A minibinder for the 12.9 kDa protein of phage P2

The surface this binder covers spans several strands, a short helical stretch and neighboring loops, where aromatic and aliphatic side chains lie among charged ones. It belongs to the uncharacterized 12.9 kDa protein in the GpA 3' region of Escherichia phage P2.

Target sequence: MMAKIHEVKLHAKYFDLVLEGKKRAEFRKKDRNYERGDTLILHEWVQGVFTGRKVEARITDVTDLSDWLEDYVLLHRILGEILPLTVKLAVSSTFFINLRRRTVAIYLL

The binder has 74 residues and three helices, and starts from this sequence: SMSPKELARETLAVAERIEKKAEESGNEEGEFTAQQLKDRLVGIIMSAEEMSEDELISNLEELLEQAREVNEKV

Predicted starting complex, target first:
Amino acid sequence: MMAKIHEVKLHAKYFDLVLEGKKRAEFRKKDRNYERGDTLILHEWVQGVFTGRKVEARITDVTDLSDWLEDYVLLHRILGEILPLTVKLAVSSTFFINLRRRTVAIYLL
Amino acid sequence: SMSPKELARETLAVAERIEKKAEESGNEEGEFTAQQLKDRLVGIIMSAEEMSEDELISNLEELLEQAREVNEKV
């Protein structure tokens, strides 16, 4: 059975706090089946748009808050691999090494 | 008077109303404040076993009052 991937929004003002290790848990509705070992992809979000930044995390524990707050959980998680722009450019640069150096435009995905 | 769980649920309801109003008006600061209120609420809940009932009620009442004040401004 494969671990699931959950893609969720993270407010831009929290994003740096997450990267710095100052925010270590996610308070979320039980709108999906979160389980220990699942992956969270936290997408930076502000004013109705995704900024393009994201960070990968792994759920280490799920605290059911239903005794207090119906349909809510607290997700403990640890950051996994952060895919920096340099990694994407390095992969794209390896691809473009097989072409002339005048090739332009590497896009973040 | 309200129980600790009733206070917590009311606090969450107020914070969600703040968030909805802030989102509808494009108020980024209000959206963030609503999320901070929710985080503080969860912190009290996760620490509840370490408090007397009087301390727990006091903390939740204070947070609810703060949430209601924010809701008046958003």

All structures and effects on binding here are computed predictions, not measurements. Each round mutates the current lead, the best design so far, and is judged against it.

Round 1 makes K38I in the binder's second helix, where lysine rests against target F27. Does this give the target a stronger partner than the starting design?

Prediction: No, an equivalent one. I38 also rests on F27, suggesting that either isoleucine or the hydrocarbon stem of lysine can cover this ring. Hydrogen bonds from the backbone of binder Q35 and Q36 to target Y14 disappear at no evident net cost. The starting design remains the lead.

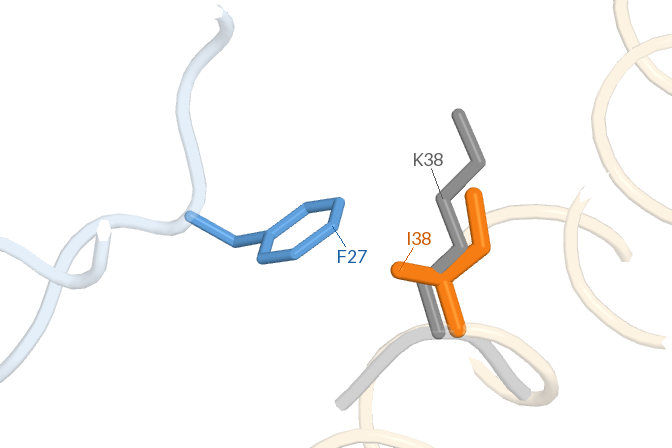
K38I beside target F27, with the old side chain in gray, the new one in orange and the target in blue. In every panel, a dashed line is a polar contact in that particular model; a bond that most other predictions lack is treated as absent in the text.

Round 2 pairs K38I with E49G. Binder K38 touches target F27, while E49, further along the same helix, has no steady target contact. Would this pair count as affinity maturation?

Prediction: No, computed affinity stays flat. I38 again meets F27, and G49 makes no steady contact either. Glycine generally destabilizes helices, but seems tolerated here. Neither mutation is kept.

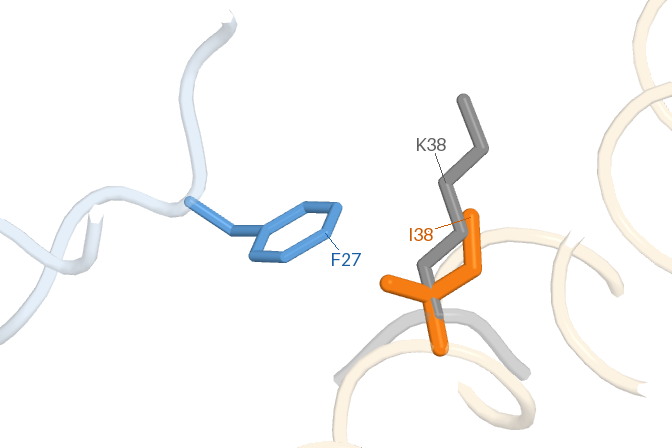
K38I, one of this round's mutations, beside target F27.

Round 3 tries K5N in the binder's first helix, where lysine lies against target loop residues D67 and W68. Is it worth making?

Prediction: Probably not; binding is expected to fall, though with some doubt. N5 hydrogen bonds to the D67 backbone, but neither it nor binder R9 now packs against W68. The short, neutral side chain may give up both coverage of the ring and attraction to the acidic D67.

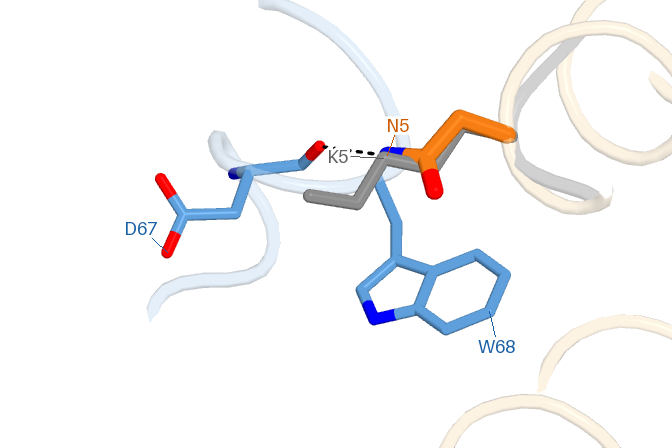
K5N with target D67 and W68.

Round 4 combines K5H and E29Y. Binder K5 touches target D67 and W68, and E29 in the second helix forms a salt bridge with target K13. How is the thermodynamic favorability of binding affected?

Prediction: It goes down in the model. H5 keeps contact with W68 and hydrogen bonds to the D67 backbone, while Y29 finds no steady partner. Losing the salt bridge or the lysine's charge could be responsible, and the pair does not separate the two.

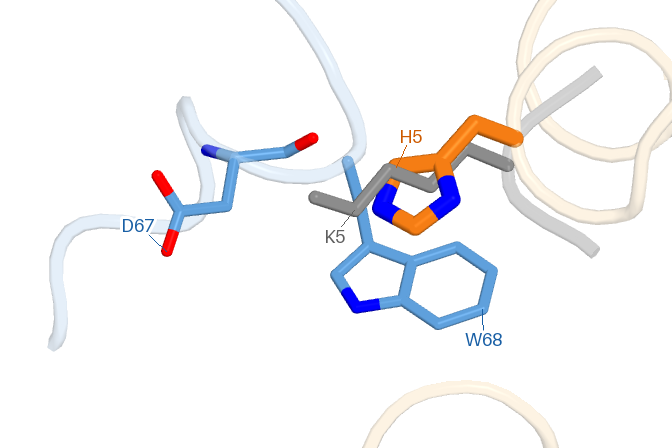
K5H with target D67 and W68.

Round 5 makes M46F in the binder's second helix, where methionine sits on target strand residues T63 and L74. Would this strengthen the binder's grip?

Prediction: No, the modelled grip weakens. F46 keeps both partners, reaches target T103 and hydrogen bonds through its backbone to target R102. Binder V42, S47 and E50 also pick up target I106, Y107 and R102, respectively. The rigid ring may force a less favorable arrangement than flexible methionine allows, despite the added contacts.

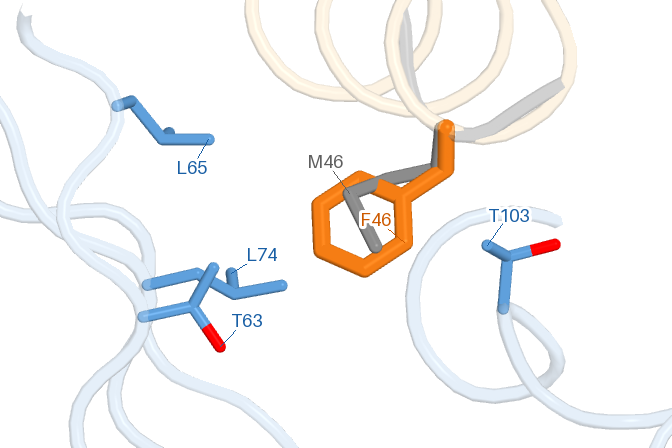
M46F with target T63, L65, L74 and T103, the old binder overlaid on the new pose.

Round 6 joins K5M with M46V. Binder K5 contacts target D67 and W68, and M46 contacts target T63 and L74. Does the target get a stronger partner than the current lead?

Prediction: No, a weaker one is expected. M5 retains both of the lysine's contacts, but V46 only grazes target L65 and L74. Valine is plausibly too short for this spot, although the charge lost at position 5 may also matter.

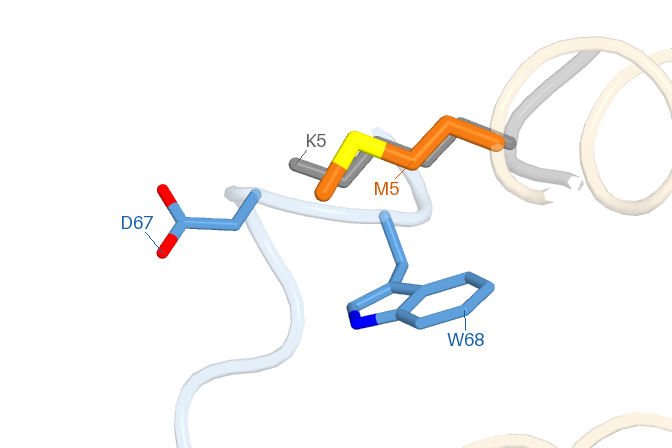
K5M with target D67 and W68.

Round 7 introduces F32V in the binder's second helix, where phenylalanine lies against target K13 and Y14. Is this an affinity-maturing mutation?

Prediction: No, it erodes computed affinity. V32 touches target H11 instead, and binder E28 shifts from target V46 to hydrogen bond with the backbone of target Q47 and G48. A small branched side chain probably cannot replace the broad face that the ring offers K13 and Y14.

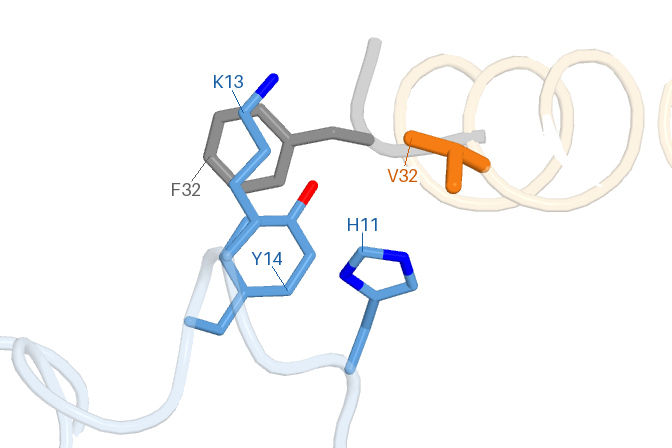
F32V with target H11, K13 and Y14.

Round 8 tests K5L alone, replacing the binder lysine that leans on target D67 and W68. Is leucine worth a place here?

Prediction: Probably not; binding is predicted to fall. L5 touches W68 but not D67. Binder R9 also loses its hydrogen bond to the D67 backbone, and binder L56 leaves W68. Hydrophobic contact alone seems insufficient here, which fits a preference for a long, positive side chain beside the acidic loop.

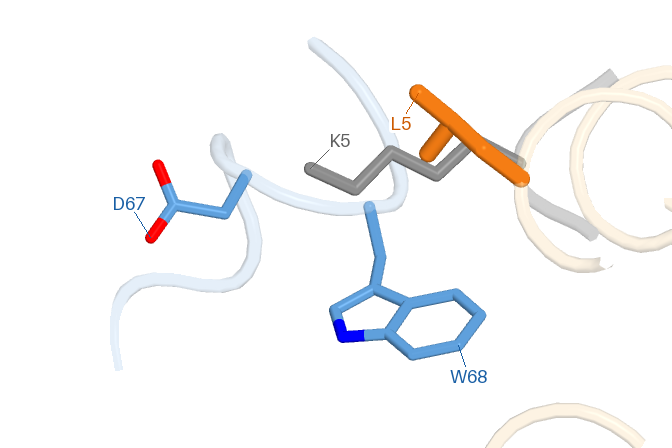
K5L with target D67 and W68.

Round 9 makes N71L in the binder's third helix, at a residue with no lasting target contact. What happens to the thermodynamic favorability of binding?

Prediction: It is essentially unaffected in the model. L71 also stays clear of the target, the likely reason it matters so little. The starting design is still the current lead.

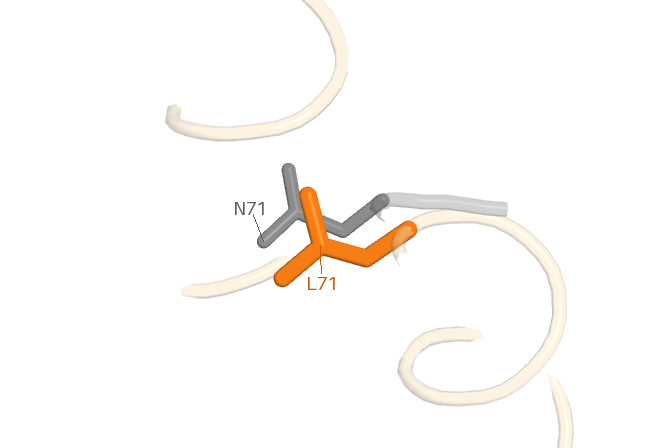
N71L, with no target residue close enough to be drawn.

Round 10 tries V42L in the binder's second helix, where valine nestles against target F27 and L74. Would the binder hold on more tightly?

Prediction: No, its predicted hold loosens. L42 meets the same residues, but binder L12 loses contact with F27 and other first-helix contacts shift. The extra carbon may crowd a spot that valine already fills well.

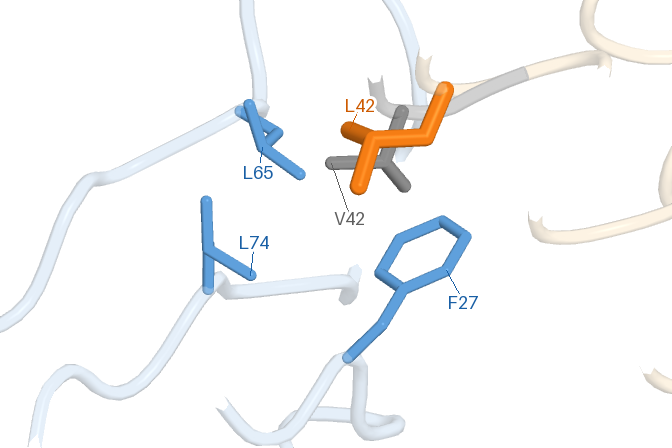
V42L with target F27, L65 and L74.

Round 11 makes E28D early in the binder's second helix, where glutamate touches target H11, V46 and Q47. Does this offer the target a stronger partner?

Prediction: Yes, a stronger one is expected. D28 gives up V46 but stays against H11 and Q47, adding hydrogen bonds to H11 and the Q47 backbone. Glutamate makes one or the other of these bonds in some weaker variants, so the advantage may lie in a shorter, less mobile side chain holding both at once. E28D is carried forward.

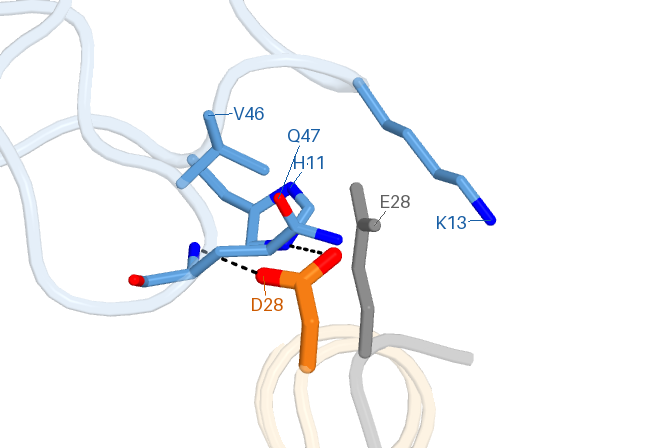
E28D with target H11, K13, V46 and Q47.

Round 12 tries E16Q in the binder's first helix, where glutamate hydrogen bonds to target Y72. Would this mature affinity?

Prediction: Yes, computed affinity rises. Q16 hydrogen bonds to the same tyrosine, so the contacts do not explain the gain. One possibility is that a neutral amide sheds water at the interface more easily than a carboxylate. E16Q joins E28D in the current lead.

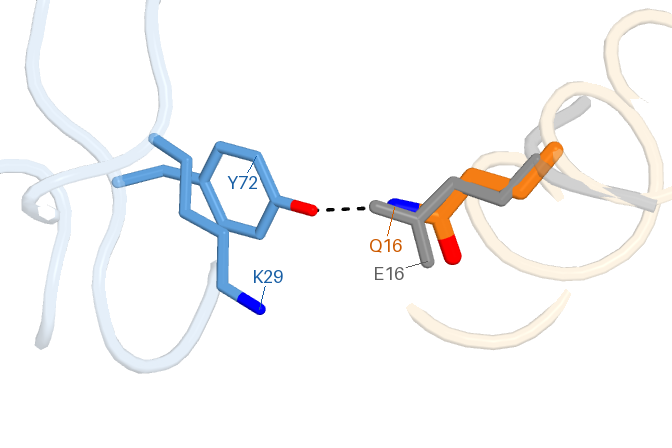
E16Q with target K29 and Y72.

Round 13 combines K5R and Q35L. Binder K5 lies against target D67 and W68, and the backbone of Q35 in the second helix hydrogen bonds to target Y14. Is the pair worth adding?

Prediction: Probably, yes; a slight gain in binding is predicted. R5 keeps the positive charge and the W68 contact while hydrogen bonding to the D67 backbone. L35 lacks the bond to Y14 and settles against target H11. Either new contact could account for the gain, and both mutations are kept.

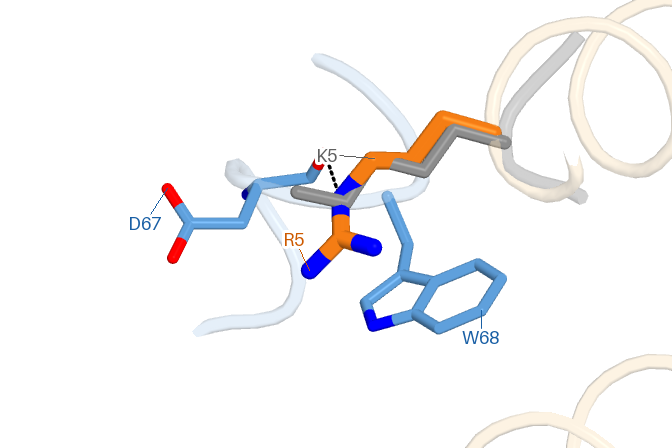
K5R with target D67 and W68.

Round 14 pairs R5K with D39E. Binder R5 bonds to the backbone of target D67 and touches W68, while D39 in the second helix both packs against and hydrogen bonds to target Y14. How does the thermodynamic favorability of binding respond?

Prediction: It stays about level in the model. K5 again lies against D67 and W68. E39 still touches Y14 but trades the hydrogen bond for a salt bridge with target K23, and binder E31 reaches target H11. The mutations may each be neutral or may offset each other. Neither is kept.

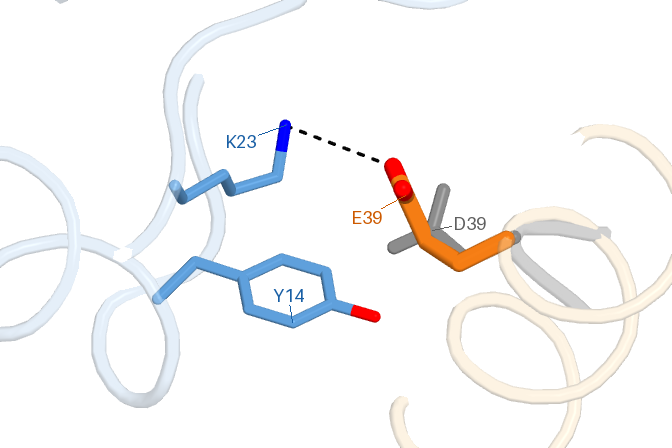
D39E with target Y14 and K23.

The best design of the series is the round 13 variant, carrying K5R, E16Q, E28D and Q35L. It is predicted to bind far better than the starting design, with a confidently modelled interface.

Final sequence: SMSPRELARETLAVAQRIEKKAEESGNDEGEFTALQLKDRLVGIIMSAEEMSEDELISNLEELLEQAREVNEKV

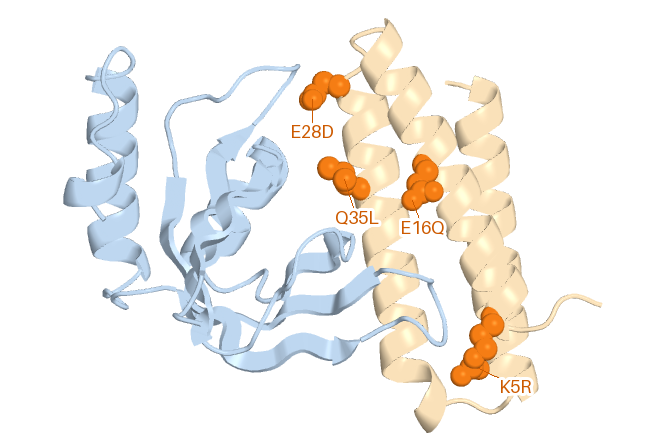
The final complex, with the target in pale blue, the binder in pale orange and the side chains that differ from the start as orange spheres.

The predictions favor a binder with a closely fitted hydrophobic center. Binder P4, R5, A8, R9, I45, A48 and L56 surround target W68, while L12, K38, L41, V42 and M46 cover the patch around target F27, L69 and L74. Among the side chains tried, the preferred ones are compact valine at binder position 42, flexible methionine at 46 and phenylalanine at 32, against target H11, K13 and Y14. Position 38 accepts lysine or isoleucine.

Around that center, the predictions favor a short acid at binder position 28 for target H11 and Q47, a neutral amide at 16 for target Y72, and a long, positive side chain at 5 for target D67 and W68. Leucine at 35 and either acid at 39 appear compatible, though those mutations are tested only in pairs. The predictions argue against uncharged residues at 5, shrinking 32 or 46 to valine, and adding bulk at 42 or 46.